# Fitting a nanobody to a VbhA antitoxin domain

The starting design was a nanobody resting its binding loops against the helices of a bacterial antitoxin VbhA domain-containing protein.

Target: MNDIDARLSPDEVAQARERRLVAMHLQEIEGNPLDADDIAMFEMFEREGWSHERCRAHIMERAAIAKSARAAE

Starting nanobody: EVQLVESGGGVVQPGGSLRLSCAASGFTFSEYDMSWVRQAPGKGPEWVSSILLLGGRPLYADSVKGRFTISRDNSKNTLYLQMNSLRPEDTALYYCARDKGPYFPGEYDYSSQGTLVTVSS

In silico complex, binder last:
Amino acid sequence: MNDIDARLSPDEVAQARERRLVAMHLQEIEGNPLDADDIAMFEMFEREGWSHERCRAHIMERAAIAKSARAAE
Amino acid sequence: EVQLVESGGGVVQPGGSLRLSCAASGFTFSEYDMSWVRQAPGKGPEWVSSILLLGGRPLYADSVKGRFTISRDNSKNTLYLQMNSLRPEDTALYYCARDKGPYFPGEYDYSSQGTLVTVSS
Repeated sequence: MNDIDARLSPDEVAQARERRLVAMHLQEIEGNPLDADDIAMFEMFEREGWSHERCRAHIMERAAIAKSARAAE
Repeated sequence: EVQLVESGGGVVQPGGSLRLSCAASGFTFSEYDMSWVRQAPGKGPEWVSSILLLGGRPLYADSVKGRFTISRDNSKNTLYLQMNSLRPEDTALYYCARDKGPYFPGEYDYSSQGTLVTVSS
């Protein structure tokens, strides 16, 4: 059952952080490092223990807002 | 119900090409990071490639970089792996997987059954 307000366990948070750091390293090697805002976002997800579903929703919302802001100029 | 169904495997000579497809259903495909994983006989699973929502470019294992291309078509709910310049060591069961979380390669909550790719003369 998906529950967007559910929290990850401490072990799940540790795994999420480990995987994010690996993925960031791979992107950095390709010349595409995450910027400070992206890193802060992931650190907040990990600090708050957000479920994967909530994290995905936030990333999608942030992208949609950024697209709309550019179009409104 | 989440389903991932792959196709496109087969037998090919070294230097040949294959294109794998993975049809997704039962979830909003466009919202998930997706991966290809392979498992050679007698070996553990090996991550091959991921296409992430955040971070711009697909990721590849060193062993396939420059030869394989991952892509997705959200309008068709389909993930692809174009495999070029195939080598005998690419022989494996290939499956697609839905990543457990964003920026989360290596852990999956659903995977397909797999399609066999055999590279031999």

Numbering runs sequentially along each chain, without an antibody scheme. The binder's third loop, CDR3, laid P102, Y103, F104 and P105 across a target surface including R19, A23, F42 and H52. From CDR2, L54 reached target L34, D38 and F42, while framework residue K65 formed a salt bridge with target E30.

Every structure and binding outcome here was predicted, and none was measured. Each mutant was built on the current lead, the best design up to that point.

## CDR2 and the CDR3 tip

The first mutant was L52→S + L54→I + R57→I. L52 had grazed target Q27, L54 had sat against F42, and R57 had hydrogen-bonded to Q27 and E30. Computed binding went down. No reliable pose emerged to show why.

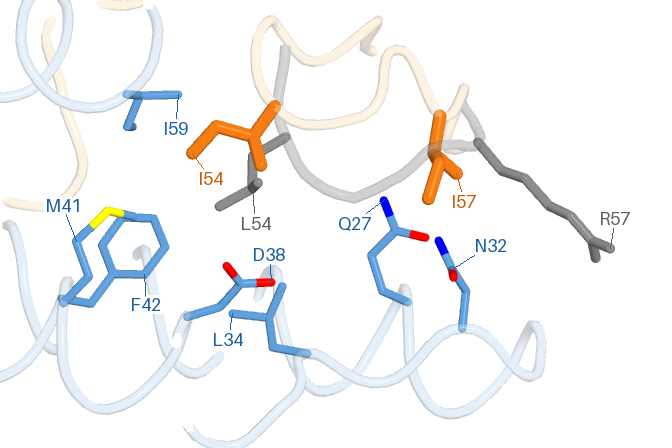
L54→I and R57→I overlaid on the earlier pose near target Q27, L34 and F42, with old side chains gray, new ones orange and target residues blue. Dashes in these pictures mark polar contacts in a single prediction; some don't hold up in repeat predictions, and the text doesn't count them.

In R57→H + L59→I + P105→L, the arginine changed again, along with residues touching target L26 and Q27 (L59) and A23 (P105). The modelled interface improved, making this the current lead. H57 met target N32, binder I59 kept the leucine's partners, and L105 lay against target Q15, A16 and H52, with a backbone hydrogen bond to R19. Leucine's reach and freer backbone may have outweighed the loss of E107's salt bridge to target R19.

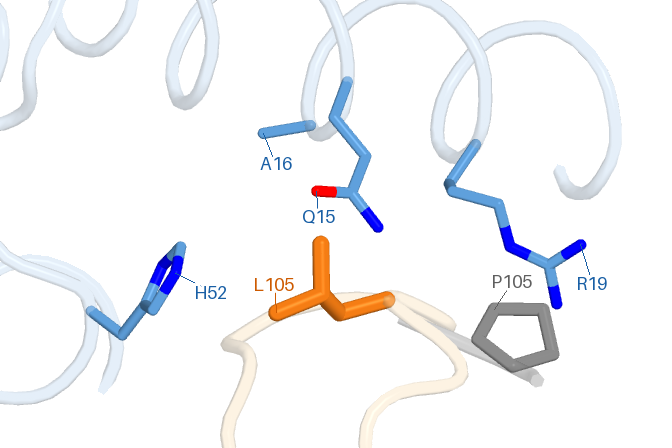
P105→L among target Q15, A16, R19 and H52, with the old binder overlaid on the new pose.

Next came S30→M + G55→T + L105→W. Besides that new leucine, it replaced S30, which brushed target M60, and G55, which skimmed Q27, N32 and L34. The result was a predicted gain, and all three swaps were kept. W105 added target E12 and M30 found no steady partner, while binder L52, L53 and L54 gained packing. Broader surface coverage may explain the result.

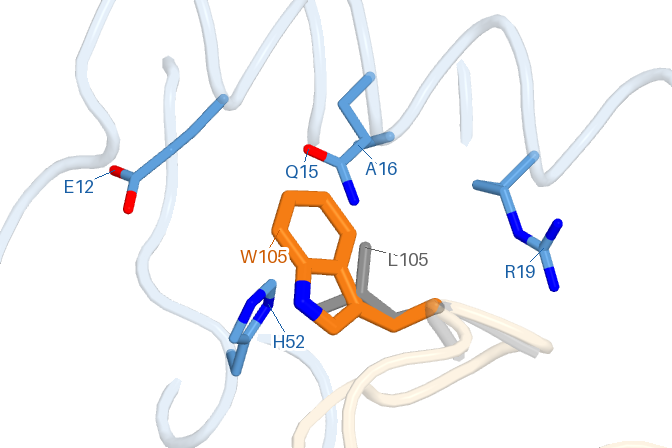
L105→W beside target E12, Q15, A16 and H52.

## CDR3 against the helices

E31→W + T55→D + P102→Y altered contacts with target M60 (E31), Q27 and L34 (T55, faintly), and H52, C55 and R56 (P102). Computed binding fell sharply. The nanobody adopted a different pose, with W31 on target L26, D55 paired with R19, and Y102 against R20 and F42. The larger or newly charged side chains may not have fitted the earlier arrangement.

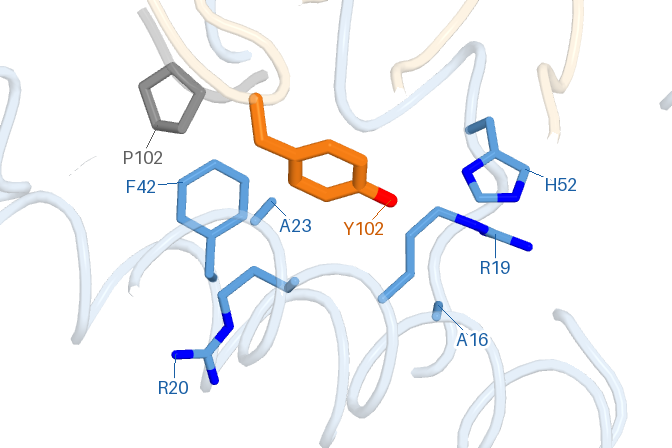
P102→Y near target R19, R20 and F42, with the old binder overlaid on the new pose.

G101→S + W105→G + E107→D removed the tryptophan and changed residues hydrogen-bonded to target R56 (G101) and Q15 (E107). It was predicted to weaken binding. S101 leaned on target H52, G105 hardly reached R19, and D107 had no lasting contact. Glycine presumably left the tryptophan's patch uncovered.

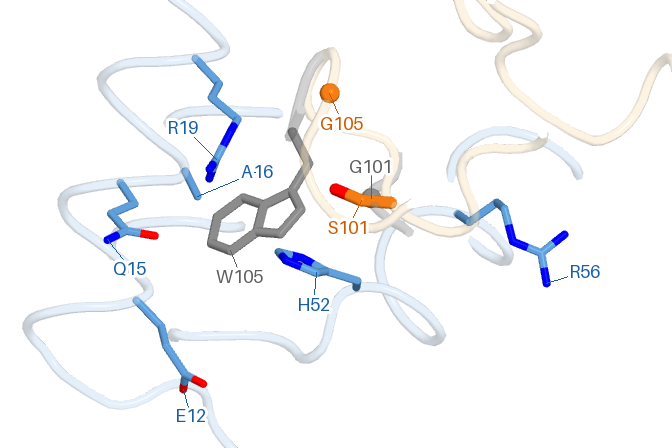
W105→G and G101→S near target Q15, R19, H52 and R56.

D33→S + G101→S + W105→P revisited the same glycine and tryptophan, plus an aspartate with no steady partner. The modelled interface deteriorated. P105 held target R19 but missed Q15 and A16, again suggesting too little reach, although the accompanying G101→S could share the blame.

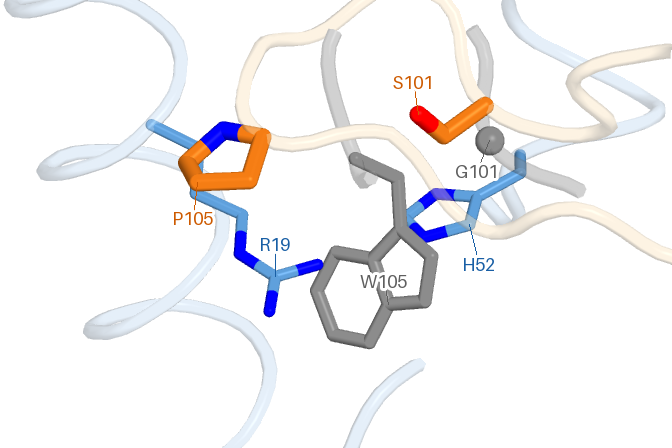
W105→P and G101→S by target R19 and H52, with the old binder overlaid on the new pose.

Before E31→D + P102→L + Y103→L, E31 touched target M60 and P102 sat by C55, while Y103 nestled among R20, A23, L34 and F42 and hydrogen-bonded to Q27. A large predicted loss followed. D31 kept its partner and L102 reached target F42 and I59, but L103 lost Q27 and L34, probably for lack of tyrosine's length and hydroxyl.

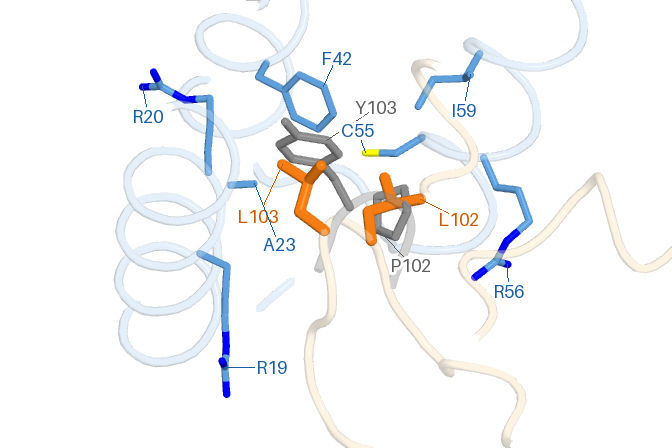
Y103→L and P102→L among target R20, A23, F42 and C55.

L52→V + Y103→L + W105→D shortened a residue resting on target Q27 and replaced the aromatics covering F42 and A16. This was expected to hurt badly. Without a trustworthy pose, lost aromatic packing was only a plausible cause.

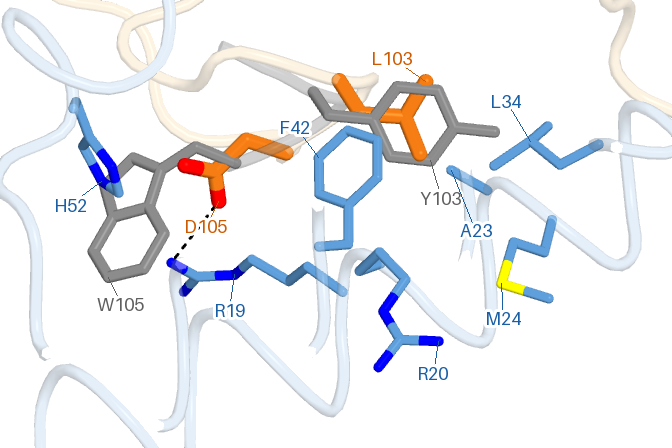
Y103→L and W105→D with target R19, R20, F42 and H52.

With L53→W + H57→Q + Y103→F, the changes fell on residues touching target R56 and I59 (L53), N32 (H57) and Q27 (Y103). Computed binding dropped steeply. W53 added target M60 and Q57 hydrogen-bonded to N32, while F103 kept every tyrosine partner except Q27. That pointed to the missing hydroxyl, though binder L54 also lost packing.

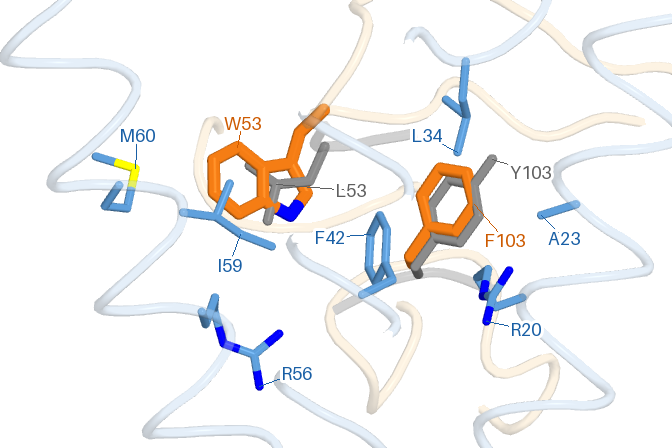
Y103→F and L53→W near target R20, F42, R56 and M60.

E31→D + G101→S + W105→G changed the residues meeting target M60, R56 and the Q15 patch, respectively. The outcome was a predicted loss. S101 hydrogen-bonded to target H52, but G105 retained only its backbone bond to R19, and Y103 lost hold of Q27. The swaps may have shifted the loop.

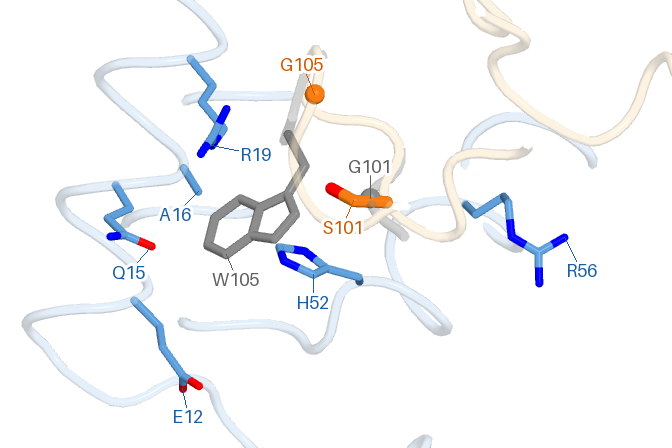
W105→G and G101→S beside target A16, R19, H52 and R56.

T55→G + I59→L + W105→G removed the tryptophan while leaving G101 alone. T55 had grazed target Q27, and binder I59 had rested on L26 and Q27. The modelled interface deteriorated markedly. L59 kept those partners, whereas G105 only brushed target R19, making the missing side chain at 105 the likeliest cause.

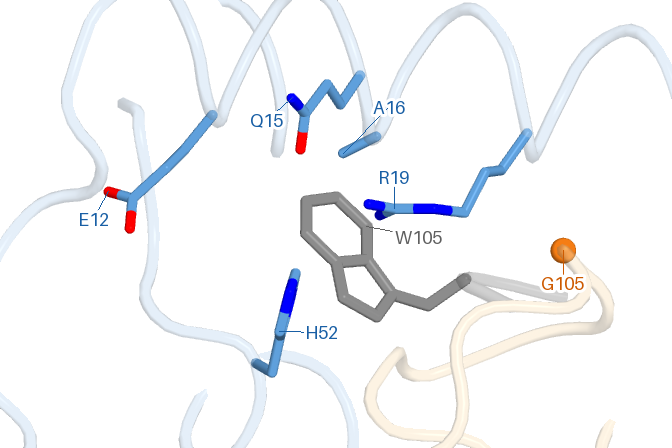
W105→G with target E12, Q15, A16 and H52.

In D99→Y + G101→S + F104→V, the first two residues had bordered target R56, and F104 had spread over R19, V22, A23 and L26. Binding was predicted to weaken greatly. No dependable pose was found, though valine would be unlikely to span that stretch of helix.

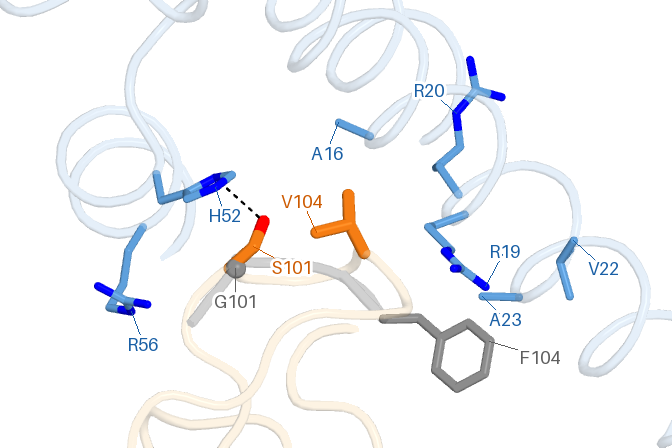
F104→V and G101→S near target R19, V22, A23 and R56.

Y32→N + Y103→V + F104→W replaced aromatics lying on target R56, F42 and L26, respectively. The predicted loss was severe. N32 of the binder scarcely reached R56, V103 kept only target R20 and F42, and W104 only R19 and V22. Even the larger ring covered less, suggesting that shape mattered alongside size.

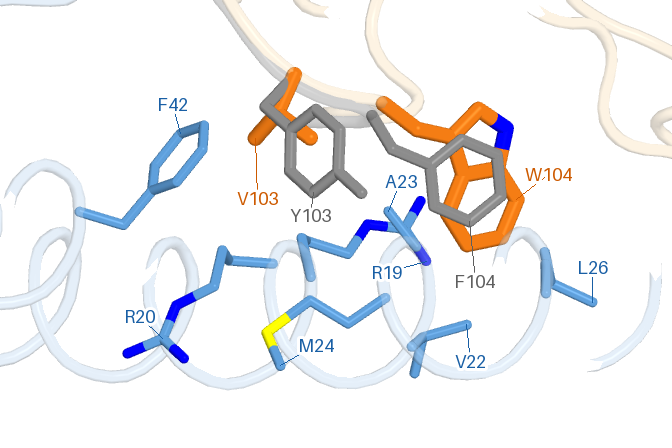
Y103→V and F104→W among target R19, R20, V22 and F42.

E31→D + K100→A + W105→L trimmed the residue on target M60, a lysine with a backbone bond to R56, and the tryptophan reaching E12. Computed binding went up, and this became the current lead. D31 and A100 preserved their contacts, L105 gave up only E12, and T55 settled against target Q27. Leucine apparently sufficed and the lysine side chain seemed dispensable, but no single swap could be credited.

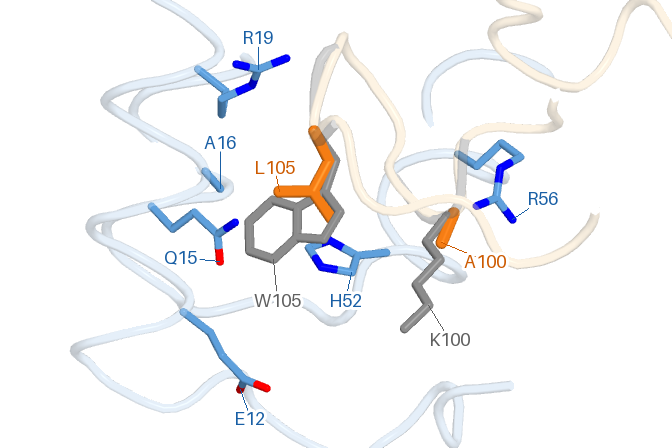
W105→L and K100→A near target Q15, A16, H52 and R56.

## CDR2 around target Q27 and N32

D33→S + T55→G + H57→A changed the partnerless aspartate, a threonine now hydrogen-bonded to target Q27, and the histidine on N32. It was expected to hurt considerably. A57 still touched target E30 and N32, but G55 made only glancing contact and L54 lost L34. Shrinking both CDR2 residues may have loosened this edge.

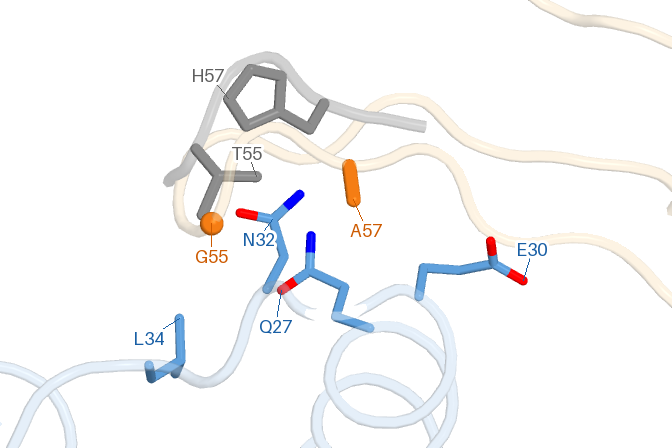
H57→A and T55→G beside target Q27, E30, N32 and L34.

D33→S + H57→A + P58→K repeated two of those swaps and replaced a proline that skimmed target E30. Computed binding declined. A57 traded target N32 for Q27, and K58 stayed peripheral. Both mutants implicated the loss of H57 or D33, the latter perhaps through loop shape.

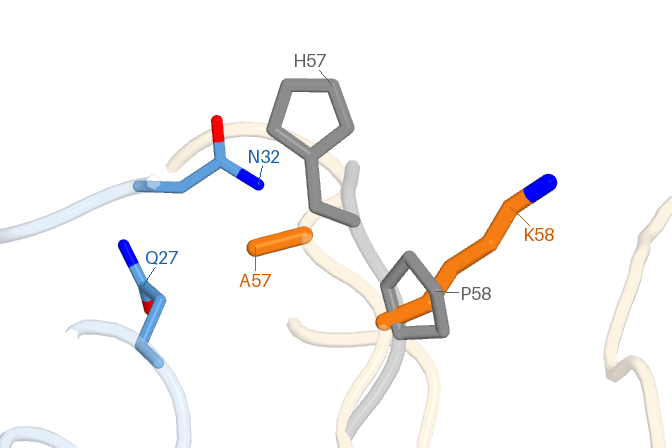
H57→A and P58→K with target Q27 and N32.

T55→V + A100→V + G101→N altered the threonine bonded to target Q27 and two small residues beside R56. The predicted loss was large, with no convincing pose to explain it. Crowding within CDR3 was one possibility.

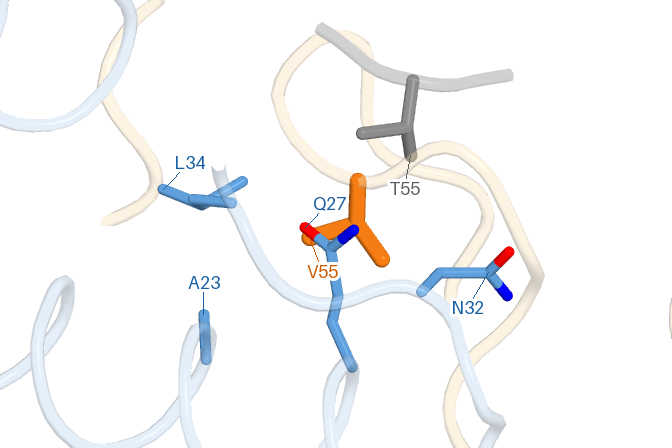
T55→V overlaid on the earlier pose near target Q27, N32 and L34.

M30→S + T55→G + P58→K replaced a methionine lacking steady contact, the same threonine, and the proline near target E30. The modelled interface improved, and the swaps were kept. S30 and G55 had no steady partners and K58 only grazed E30, but L53 gained target M60, H57 gained Q27, and E107 pressed against Q15. The benefit may have been indirect, since the swapped residues' own contacts did not explain it.

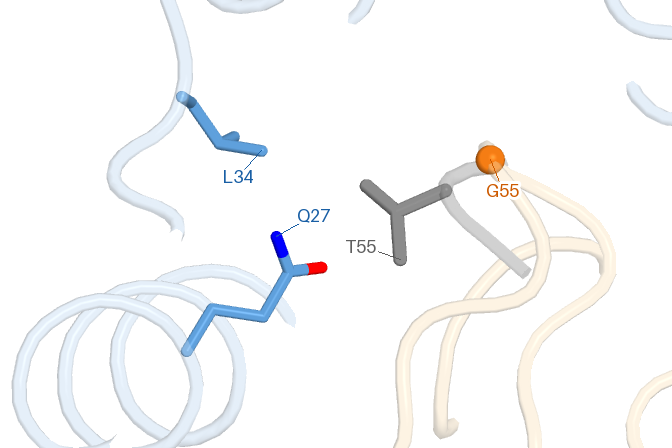
T55→G beside target Q27 and L34.

## The whole interface

That last mutant was the best overall, with far better predicted binding than the start and a confidently modelled interface. It carried E31→D + R57→H + P58→K + L59→I + K100→A + P105→L.

Final nanobody: EVQLVESGGGVVQPGGSLRLSCAASGFTFSDYDMSWVRQAPGKGPEWVSSILLLGGHKIYADSVKGRFTISRDNSKNTLYLQMNSLRPEDTALYYCARDAGPYFLGEYDYSSQGTLVTVSS

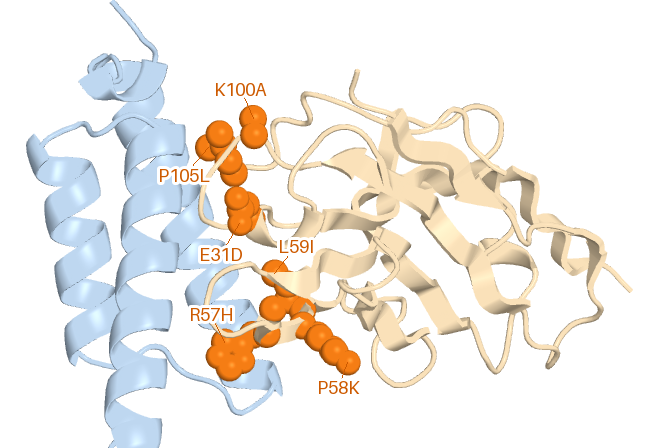
The final complex, with the target pale blue, the binder pale orange and side chains that differ from the start as orange spheres.

The predictions favor a binder centered on CDR3. Tyrosine at 103 supplies a ring for target F42 and L34 and a hydrogen bond to Q27. Phenylalanine at 104 lies along the target helix from R19 to L26, and a sizeable hydrophobe at 105, leucine or tryptophan, covers Q15, A16 and H52. Compact A100, G101 and P102 suit the approach to target R56.

Around that core, the models favor binder leucines at 52 to 54, histidine at 57 against target Q27 and N32, an aliphatic residue at 59 on L26, and K65 paired with E30. Position 55 can be glycine or threonine, depending on its neighbors.

Because swaps always came in groups, the cautions are inferences. Predicted losses accompanied replacing Y103 or F104, enlarging G101 or P102, putting glycine, proline or aspartate at 105, and combining D33→S with H57→A.